Editing an antibody against a Paraglaciecola helix-hairpin-helix protein

The target is a helix-hairpin-helix domain-containing protein from Paraglaciecola, or possibly one domain of it.

Target sequence: MMNKYTVAFLFSLSSLLFLPSFLHAAPVKNEASQVKTVKVNINTAHLEELILLPGIGAKKAQSIIEYRTKNGKFKSLNELTEVKGIGSKMLQKLEGRIKLN

Starting antibody Fv, numbered sequentially along each chain: VH: EVQLQESGPSLVKPSQTLSLTCSVTGDSITREANSWIRKFPGNKLEYMGYIDKFGDPEYHPSLKSRISITRDTSKNQYYLQLNSVTTEDTATYYCARGLLDYWGQGTSVTVSS VL: DIVLTQSPATLSVTPGDSVSLSCRASQSVYNELHWYQQKSHESPRLLIKYASTRESGIPSRFSGSGSGTDFTLSINSVETEDFGMYFCQQTDSSPWTFGGGTKLEIK

Predicted complex (target, then binder):
């Protein structure tokens, strides 16, 4: 995963003063948000990829695999709540990090 | 207790369509995916395809041009159609469910003139 | 398609022997490898799912191991009702495929 950071409030402040030149010279203050640009395909991902998702350990990852084998491919992200141990709160944590295709 | 039972003809002529029914009791066919598998003479098993809990089928690529899997939820049945059969389609046909933890008893189909 | 190669094709044993049946995949199927038993004139019966998880009702003398490409079904102290065909199956990639089987027969 590529690791990049952006300081949004600095960008706001930097519009004030001096900022294009100084931004390329400024100390890096934040780590990258690169993880957010790579989504896990819940219909094809294996255990090793699924366990990288927040709140998804080996047991839940295996349950995802078992669900899609038993029932066919997921047709919507909300269908994840039918997997044992994955409720609406967990689905909210997963949104933006998962895809079907 | 989920039970599956295949039914249909035991003899089909070449170039005709093989049509089989799987009757399911003990649970709704909309709970899990439902599959067709066949076993050729010589003990070779082939997974033919499934119809998922939403009614959408998926097929083995080699059969895709001549296979159809459909269902009737009001009868709790799902169906296999295999068009343009040849003697190479002679097999025992099984319906199965989920992770193939429930199987029917199988029905023997011979394709012969 | 993923080819599953089972060996040996036939295994002749005396009741009480312990045996191992091999299934080798042409590419990694991770843990998505399952084992079935089929006796004469019966439907297949799921024994082991996901490489090593015994299905409910299956005797503890059956166990599975392996991951990736190399899998083993073990039967500790074969009983007379264990004779028949054994198949492996993968569900990692479409199309799902079965191995060619191992016949377990009485010596």

All structures and outcomes here are computed predictions, and none has been measured in an experiment.

The first design carries heavy Y50E in CDR-H2, where the tyrosine rests against target Gly72. Predicted affinity is far lower, and the edit is dropped. The variant has no reliable modelled pose, so its contacts are unknown. A charged glutamate is probably a poor substitute for a ring covering a glycine's exposed backbone.

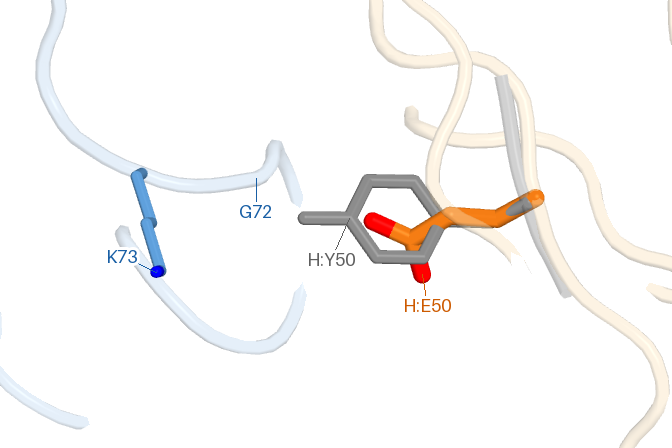
Heavy Y50E overlaid on the parent pose near target Gly72 and Lys73, with the old side chain gray, the new one orange and target residues blue. Here and below, any dashes link polar atoms that lie close in one sampled model; some don't hold up in repeat predictions, and the text doesn't count them.

Heavy E32Q, in CDR-H1, neutralizes a glutamate that lies against target Lys70 and forms a salt bridge with it. The design ranks about the same, so the parent sequence stays. Glutamine only grazes target Lys70 and Asn71, which suggests that this salt bridge contributes little here.

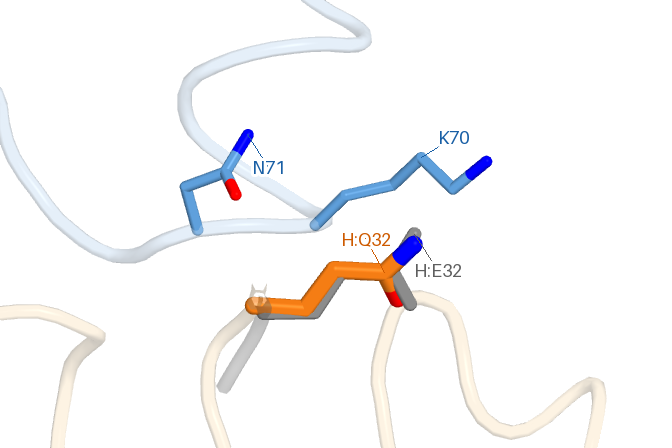
Heavy E32Q beside target Lys70 and Asn71.

Heavy A33I enlarges the neighboring alanine, which touches target Asn71 and shares a backbone-to-backbone hydrogen bond with target Lys70. The edit is predicted to destabilize the complex severely and is discarded. No dependable pose emerges. Where two backbones come this close, a branched side chain may be hard to fit into the present surroundings.

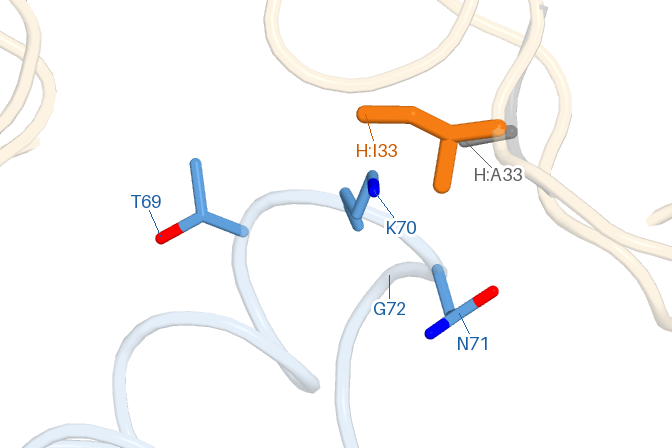
Heavy A33I overlaid on the parent pose, with target Thr69 through Gly72.

Heavy A33L puts leucine in place of the same alanine beside target Lys70 and Asn71. This design also ranks far worse, and alanine stays. The pose is again uncertain, but moving the branch one carbon outward is evidently no remedy in this parent sequence.

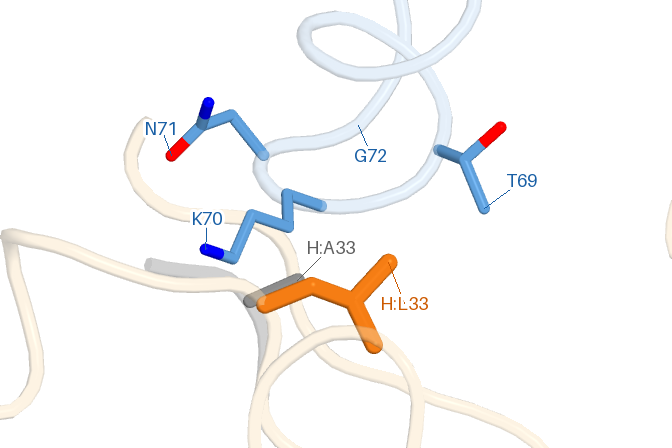
Heavy A33L overlaid on the parent pose, with target Thr69 through Gly72.

In CDR-H3, heavy G98T adds a side chain where glycine only brushes target Thr69 and Lys70. Predicted affinity is essentially unchanged, and glycine is retained. Threonine makes the same faint contacts, so it seems to fit without adding anything.

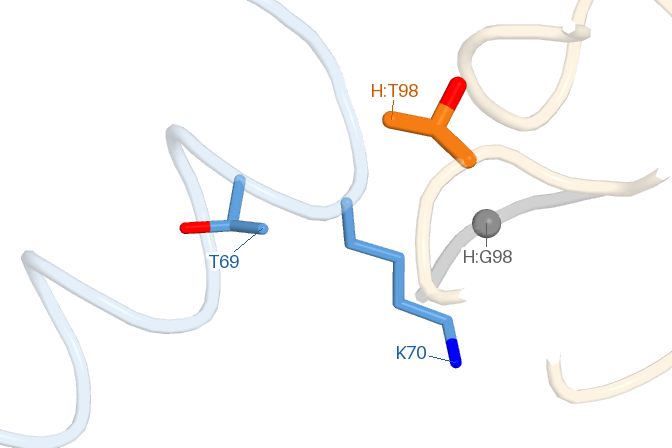
Heavy G98T near target Thr69 and Lys70.

Heavy F54Y adds a hydroxyl to a CDR-H2 ring that lies against target Lys75 and Glu79. Predicted affinity is higher, and this becomes the parent sequence. Tyrosine keeps both contacts and gains a hydrogen bond to Glu79. A polar tip probably suits these charged neighbors better than a wholly nonpolar ring.

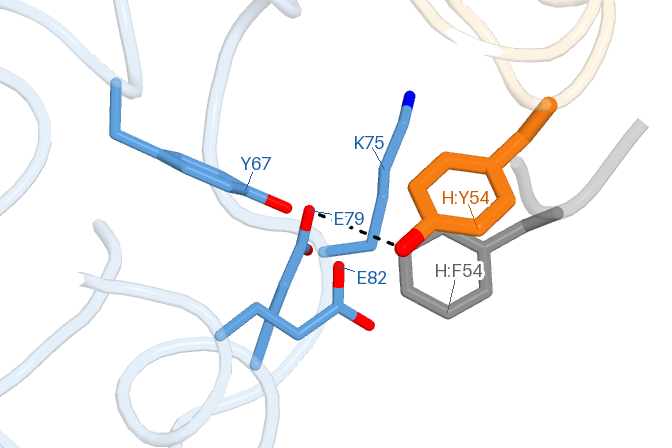
Heavy F54Y among target Tyr67, Lys75, Glu79 and Glu82.

Light Y30M replaces a CDR-L1 tyrosine that leans on target His46 and Glu48. The design ranks worse and is set aside. Methionine touches the same two residues, while a hydrogen bond from light Tyr50 to target Thr69 disappears. A nonpolar side chain with no hydroxyl may be a poorer match for this polar patch.

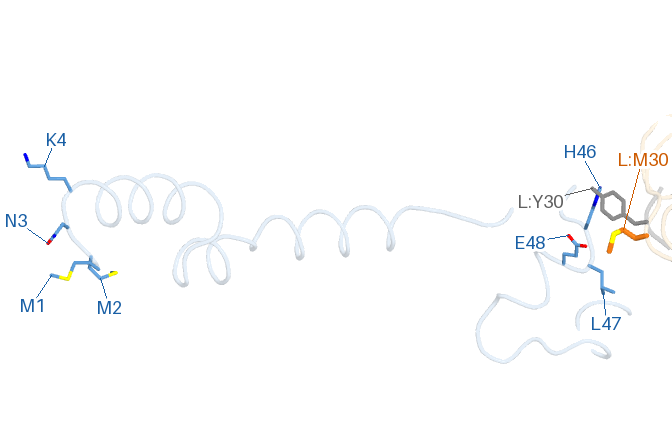
Light Y30M with target Met1 through Lys4 and His46 through Glu48.

Heavy Y54G removes the ring that contacts target Lys75 and hydrogen-bonds to target Glu79. The ranking hardly moves, and tyrosine stays. Glycine has no lasting target contact, so the ring appears dispensable, and the earlier gain may reflect relief from phenylalanine as much as a new bond. The bond from light Tyr50 to target Thr69 is lost here too, making it a weak explanation for the methionine result.

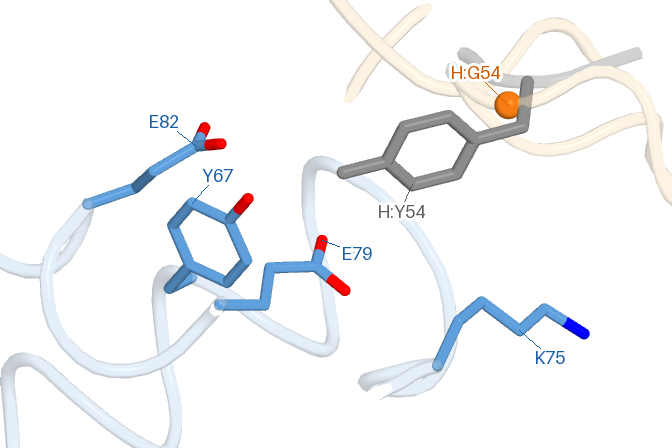
Heavy Y54G among target Tyr67, Lys75, Glu79 and Glu82.

Light Y30S exchanges the ring against target His46 and Glu48 for a small polar side chain. The edit is predicted to stabilize the complex and is carried forward. Serine still touches His46 and now hydrogen-bonds to Glu48, while heavy Tyr50 gains a bond to the backbone of target Lys73. Serine may place a hydroxyl more usefully than the long tyrosine does, whereas methionine has none to offer.

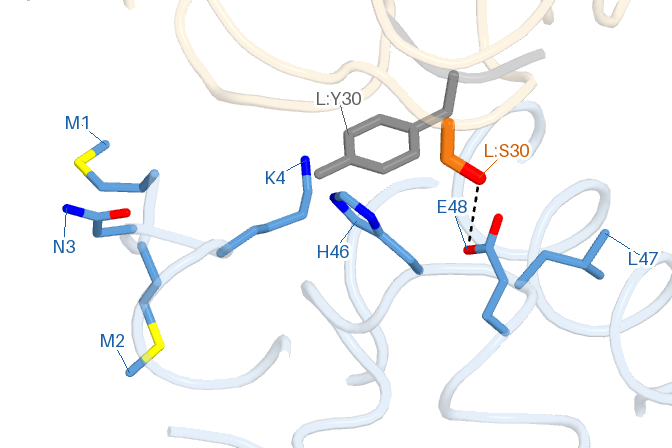
Light Y30S with target Met1 through Lys4 and His46 through Glu48.

Light E32D shortens a CDR-L1 glutamate that sits against target Ile65 and forms a salt bridge with target Arg68. Predicted affinity is lower, so glutamate remains. Aspartate loses the bridge and scarcely reaches Ile65. Since the charge is the same, the missing length is the likely cause.

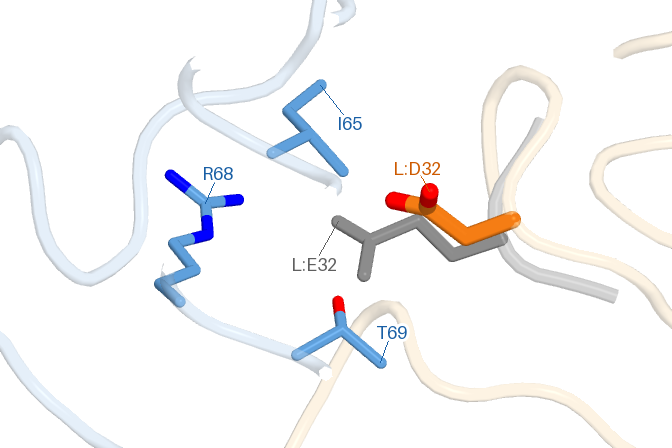
Light E32D beside target Ile65, Arg68 and Thr69.

Light W96R changes a CDR-L3 tryptophan that rests on target Thr69. This design ranks better and becomes the parent sequence. Arginine keeps that contact and hydrogen-bonds to the backbones of target Arg68 and Thr69, although heavy Lys53 loses its contact with target Asn71. Carbonyls near the end of a helix often have spare capacity for hydrogen bonds, which may explain why a long, positively charged donor suits this spot.

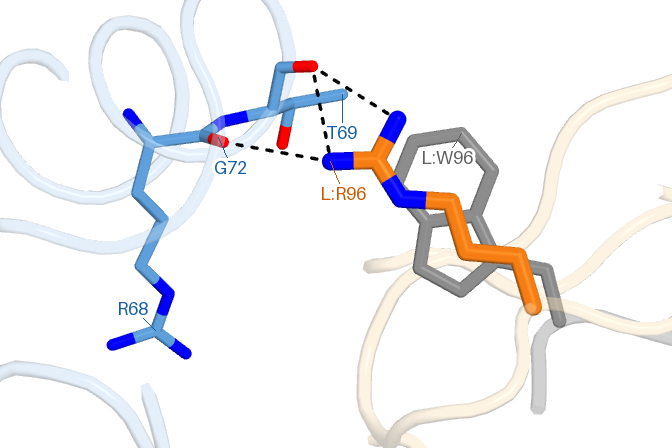
Light W96R with target Arg68, Thr69 and Gly72.

Heavy G98D puts an acid at the glycine that skims target Thr69 and Lys70. It is predicted to destabilize the complex and is not kept. Aspartate only grazes Lys70, and heavy Glu32 loses its salt bridge to that lysine, though light Tyr50 regains its bond to target Thr69. Because threonine is tolerated here, an unpaired charge is a likelier problem than size.

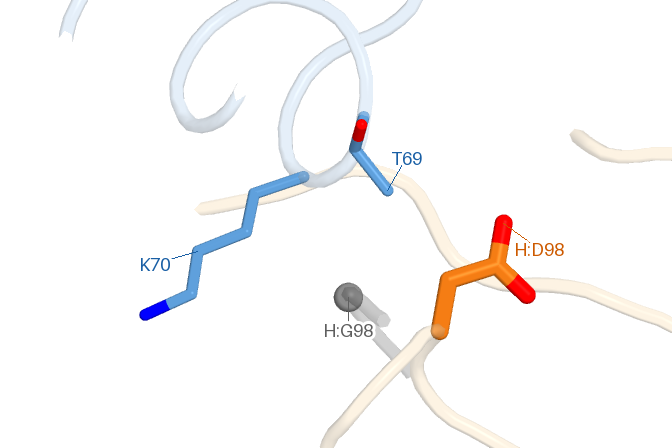
Heavy G98D near target Thr69 and Lys70.

The next design combines heavy A33L/L99G/D101E with light D92N. Beforehand, heavy Ala33 bonds to the backbone of target Lys70 and touches target Asn71. In CDR-H3, heavy Leu99 lies on target Thr69 and heavy Asp101 has no consistent target contact. Light Asp92, in CDR-L3, hydrogen-bonds to target His46. Predicted affinity is higher, and all four edits enter the parent sequence.

Heavy Leu33 keeps the backbone bond and presses against both target Lys70 and Asn71, while heavy Gly99 makes only slight contact. Heavy Glu101 forms a salt bridge with Lys70 as heavy Glu32 loses its own, and light Asn92 bonds to the backbone of target Thr44. Elsewhere, heavy Lys53 again touches target Asn71, light Ser30 bonds to the backbone of target Leu47, and light Tyr50 settles against target Thr69. No single edit can take the credit. Heavy A33L ranks far worse alone in the starting sequence, so its acceptance here presumably depends on the accompanying edits or those adopted earlier.

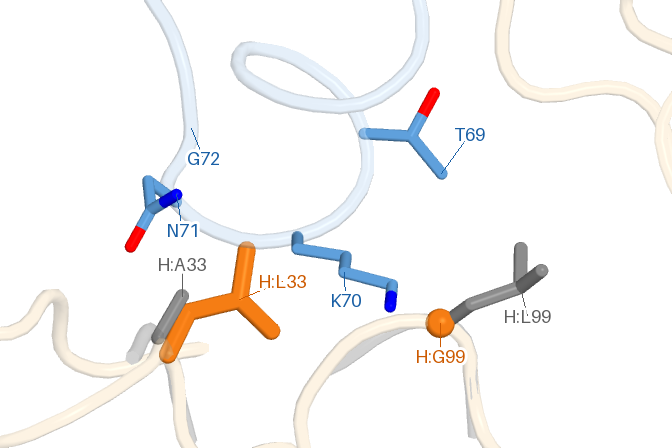
Heavy A33L/L99G with target Thr69 through Gly72.

Heavy G99L restores leucine where glycine now hardly meets target Thr69 and Lys70. The design ranks level with the parent sequence, which keeps glycine. Leucine makes fuller contact with both residues to no evident benefit. This argues against the idea that heavy Leu33 needs room vacated at position 99.

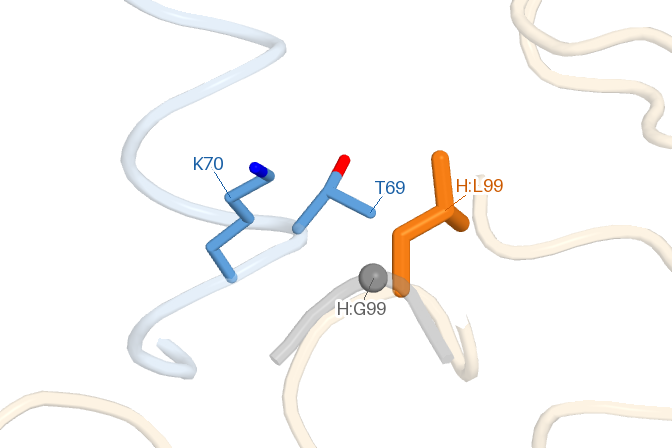
Heavy G99L beside target Thr69 and Lys70.

Light E32Q removes the charge from the glutamate that touches target Ile65 and pairs with target Arg68. Predicted affinity holds steady, and the parent sequence is unchanged. Glutamine gives up the salt bridge but stays against Ile65, and light Asn92 gains a hydrogen bond to target His46. Taken with the aspartate result, this suggests that reach matters more than charge here.

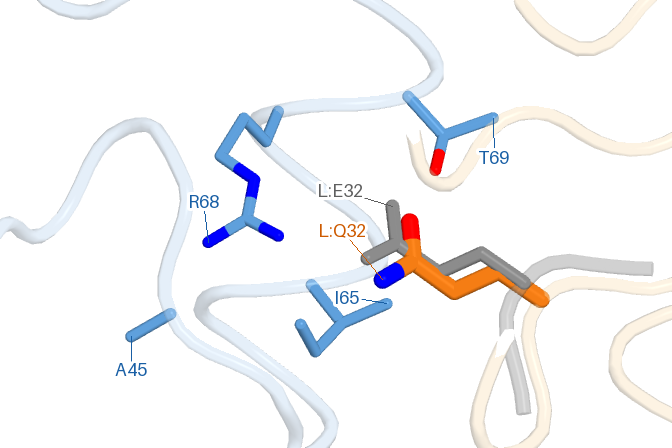
Light E32Q with target Ala45, Ile65, Arg68 and Thr69.

Heavy L33R replaces the leucine that contacts target Lys70 and Asn71 and bonds to the Lys70 backbone. Predicted affinity is far lower, and leucine stays. Arginine preserves those contacts and adds a bond to the backbone of target Thr69, while light Asn92 gains one to target His46. However, light Arg96 loses its bonds to target Arg68 and Thr69, and light Ser30 loses its bond to target Leu47. The two binder arginines plausibly repel each other and compete for the same stretch of backbone.

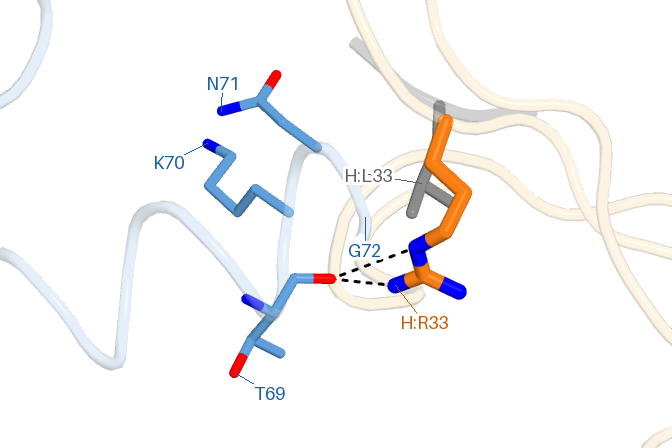
Heavy L33R with target Thr69 through Gly72.

The best design overall carries heavy A33L/F54Y/L99G/D101E and light Y30S/D92N/W96R. It ranks far better than the starting antibody, and its interface is predicted with confidence.

Final sequence: VH: EVQLQESGPSLVKPSQTLSLTCSVTGDSITRELNSWIRKFPGNKLEYMGYIDKYGDPEYHPSLKSRISITRDTSKNQYYLQLNSVTTEDTATYYCARGGLEYWGQGTSVTVSS VL: DIVLTQSPATLSVTPGDSVSLSCRASQSVSNELHWYQQKSHESPRLLIKYASTRESGIPSRFSGSGSGTDFTLSINSVETEDFGMYFCQQTNSSPRTFGGGTKLEIK

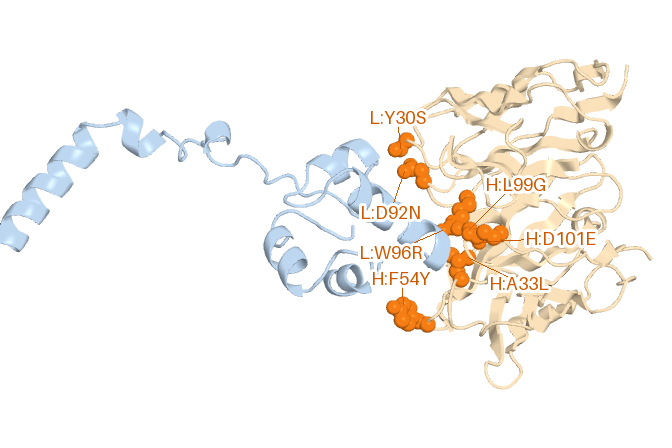
The whole final complex, with the target pale blue, the binder pale orange and side chains that differ from the start as orange spheres.

The predictions favor a binder that grips the target's helix end from Arg68 to Asn71. Light position 96 does better with arginine donating hydrogen bonds to that backbone, beside light Thr91 and Tyr50 on target Thr69. Heavy position 33 supplies a backbone bond and takes alanine or, in a suitable context, leucine, while heavy Glu101 pairs with target Lys70. Further along, heavy Tyr50 covers target Gly72, heavy Asp52 and Asp56 pair with target Lys75, and heavy Lys53 pairs with target Glu82, though no edit tests those three charged positions.

Toward the edges, the predictions favor a small hydroxyl side chain at light 30, the reach of glutamate or glutamine at light 32, and tyrosine over phenylalanine at heavy 54, where glycine is also tolerated. They disfavor glutamate at heavy 50, aspartate at heavy 98 or light 32, and methionine at light 30. At heavy 33, they argue against adding branched bulk alone to the starting sequence, and against arginine when light Arg96 already holds the neighboring target backbone.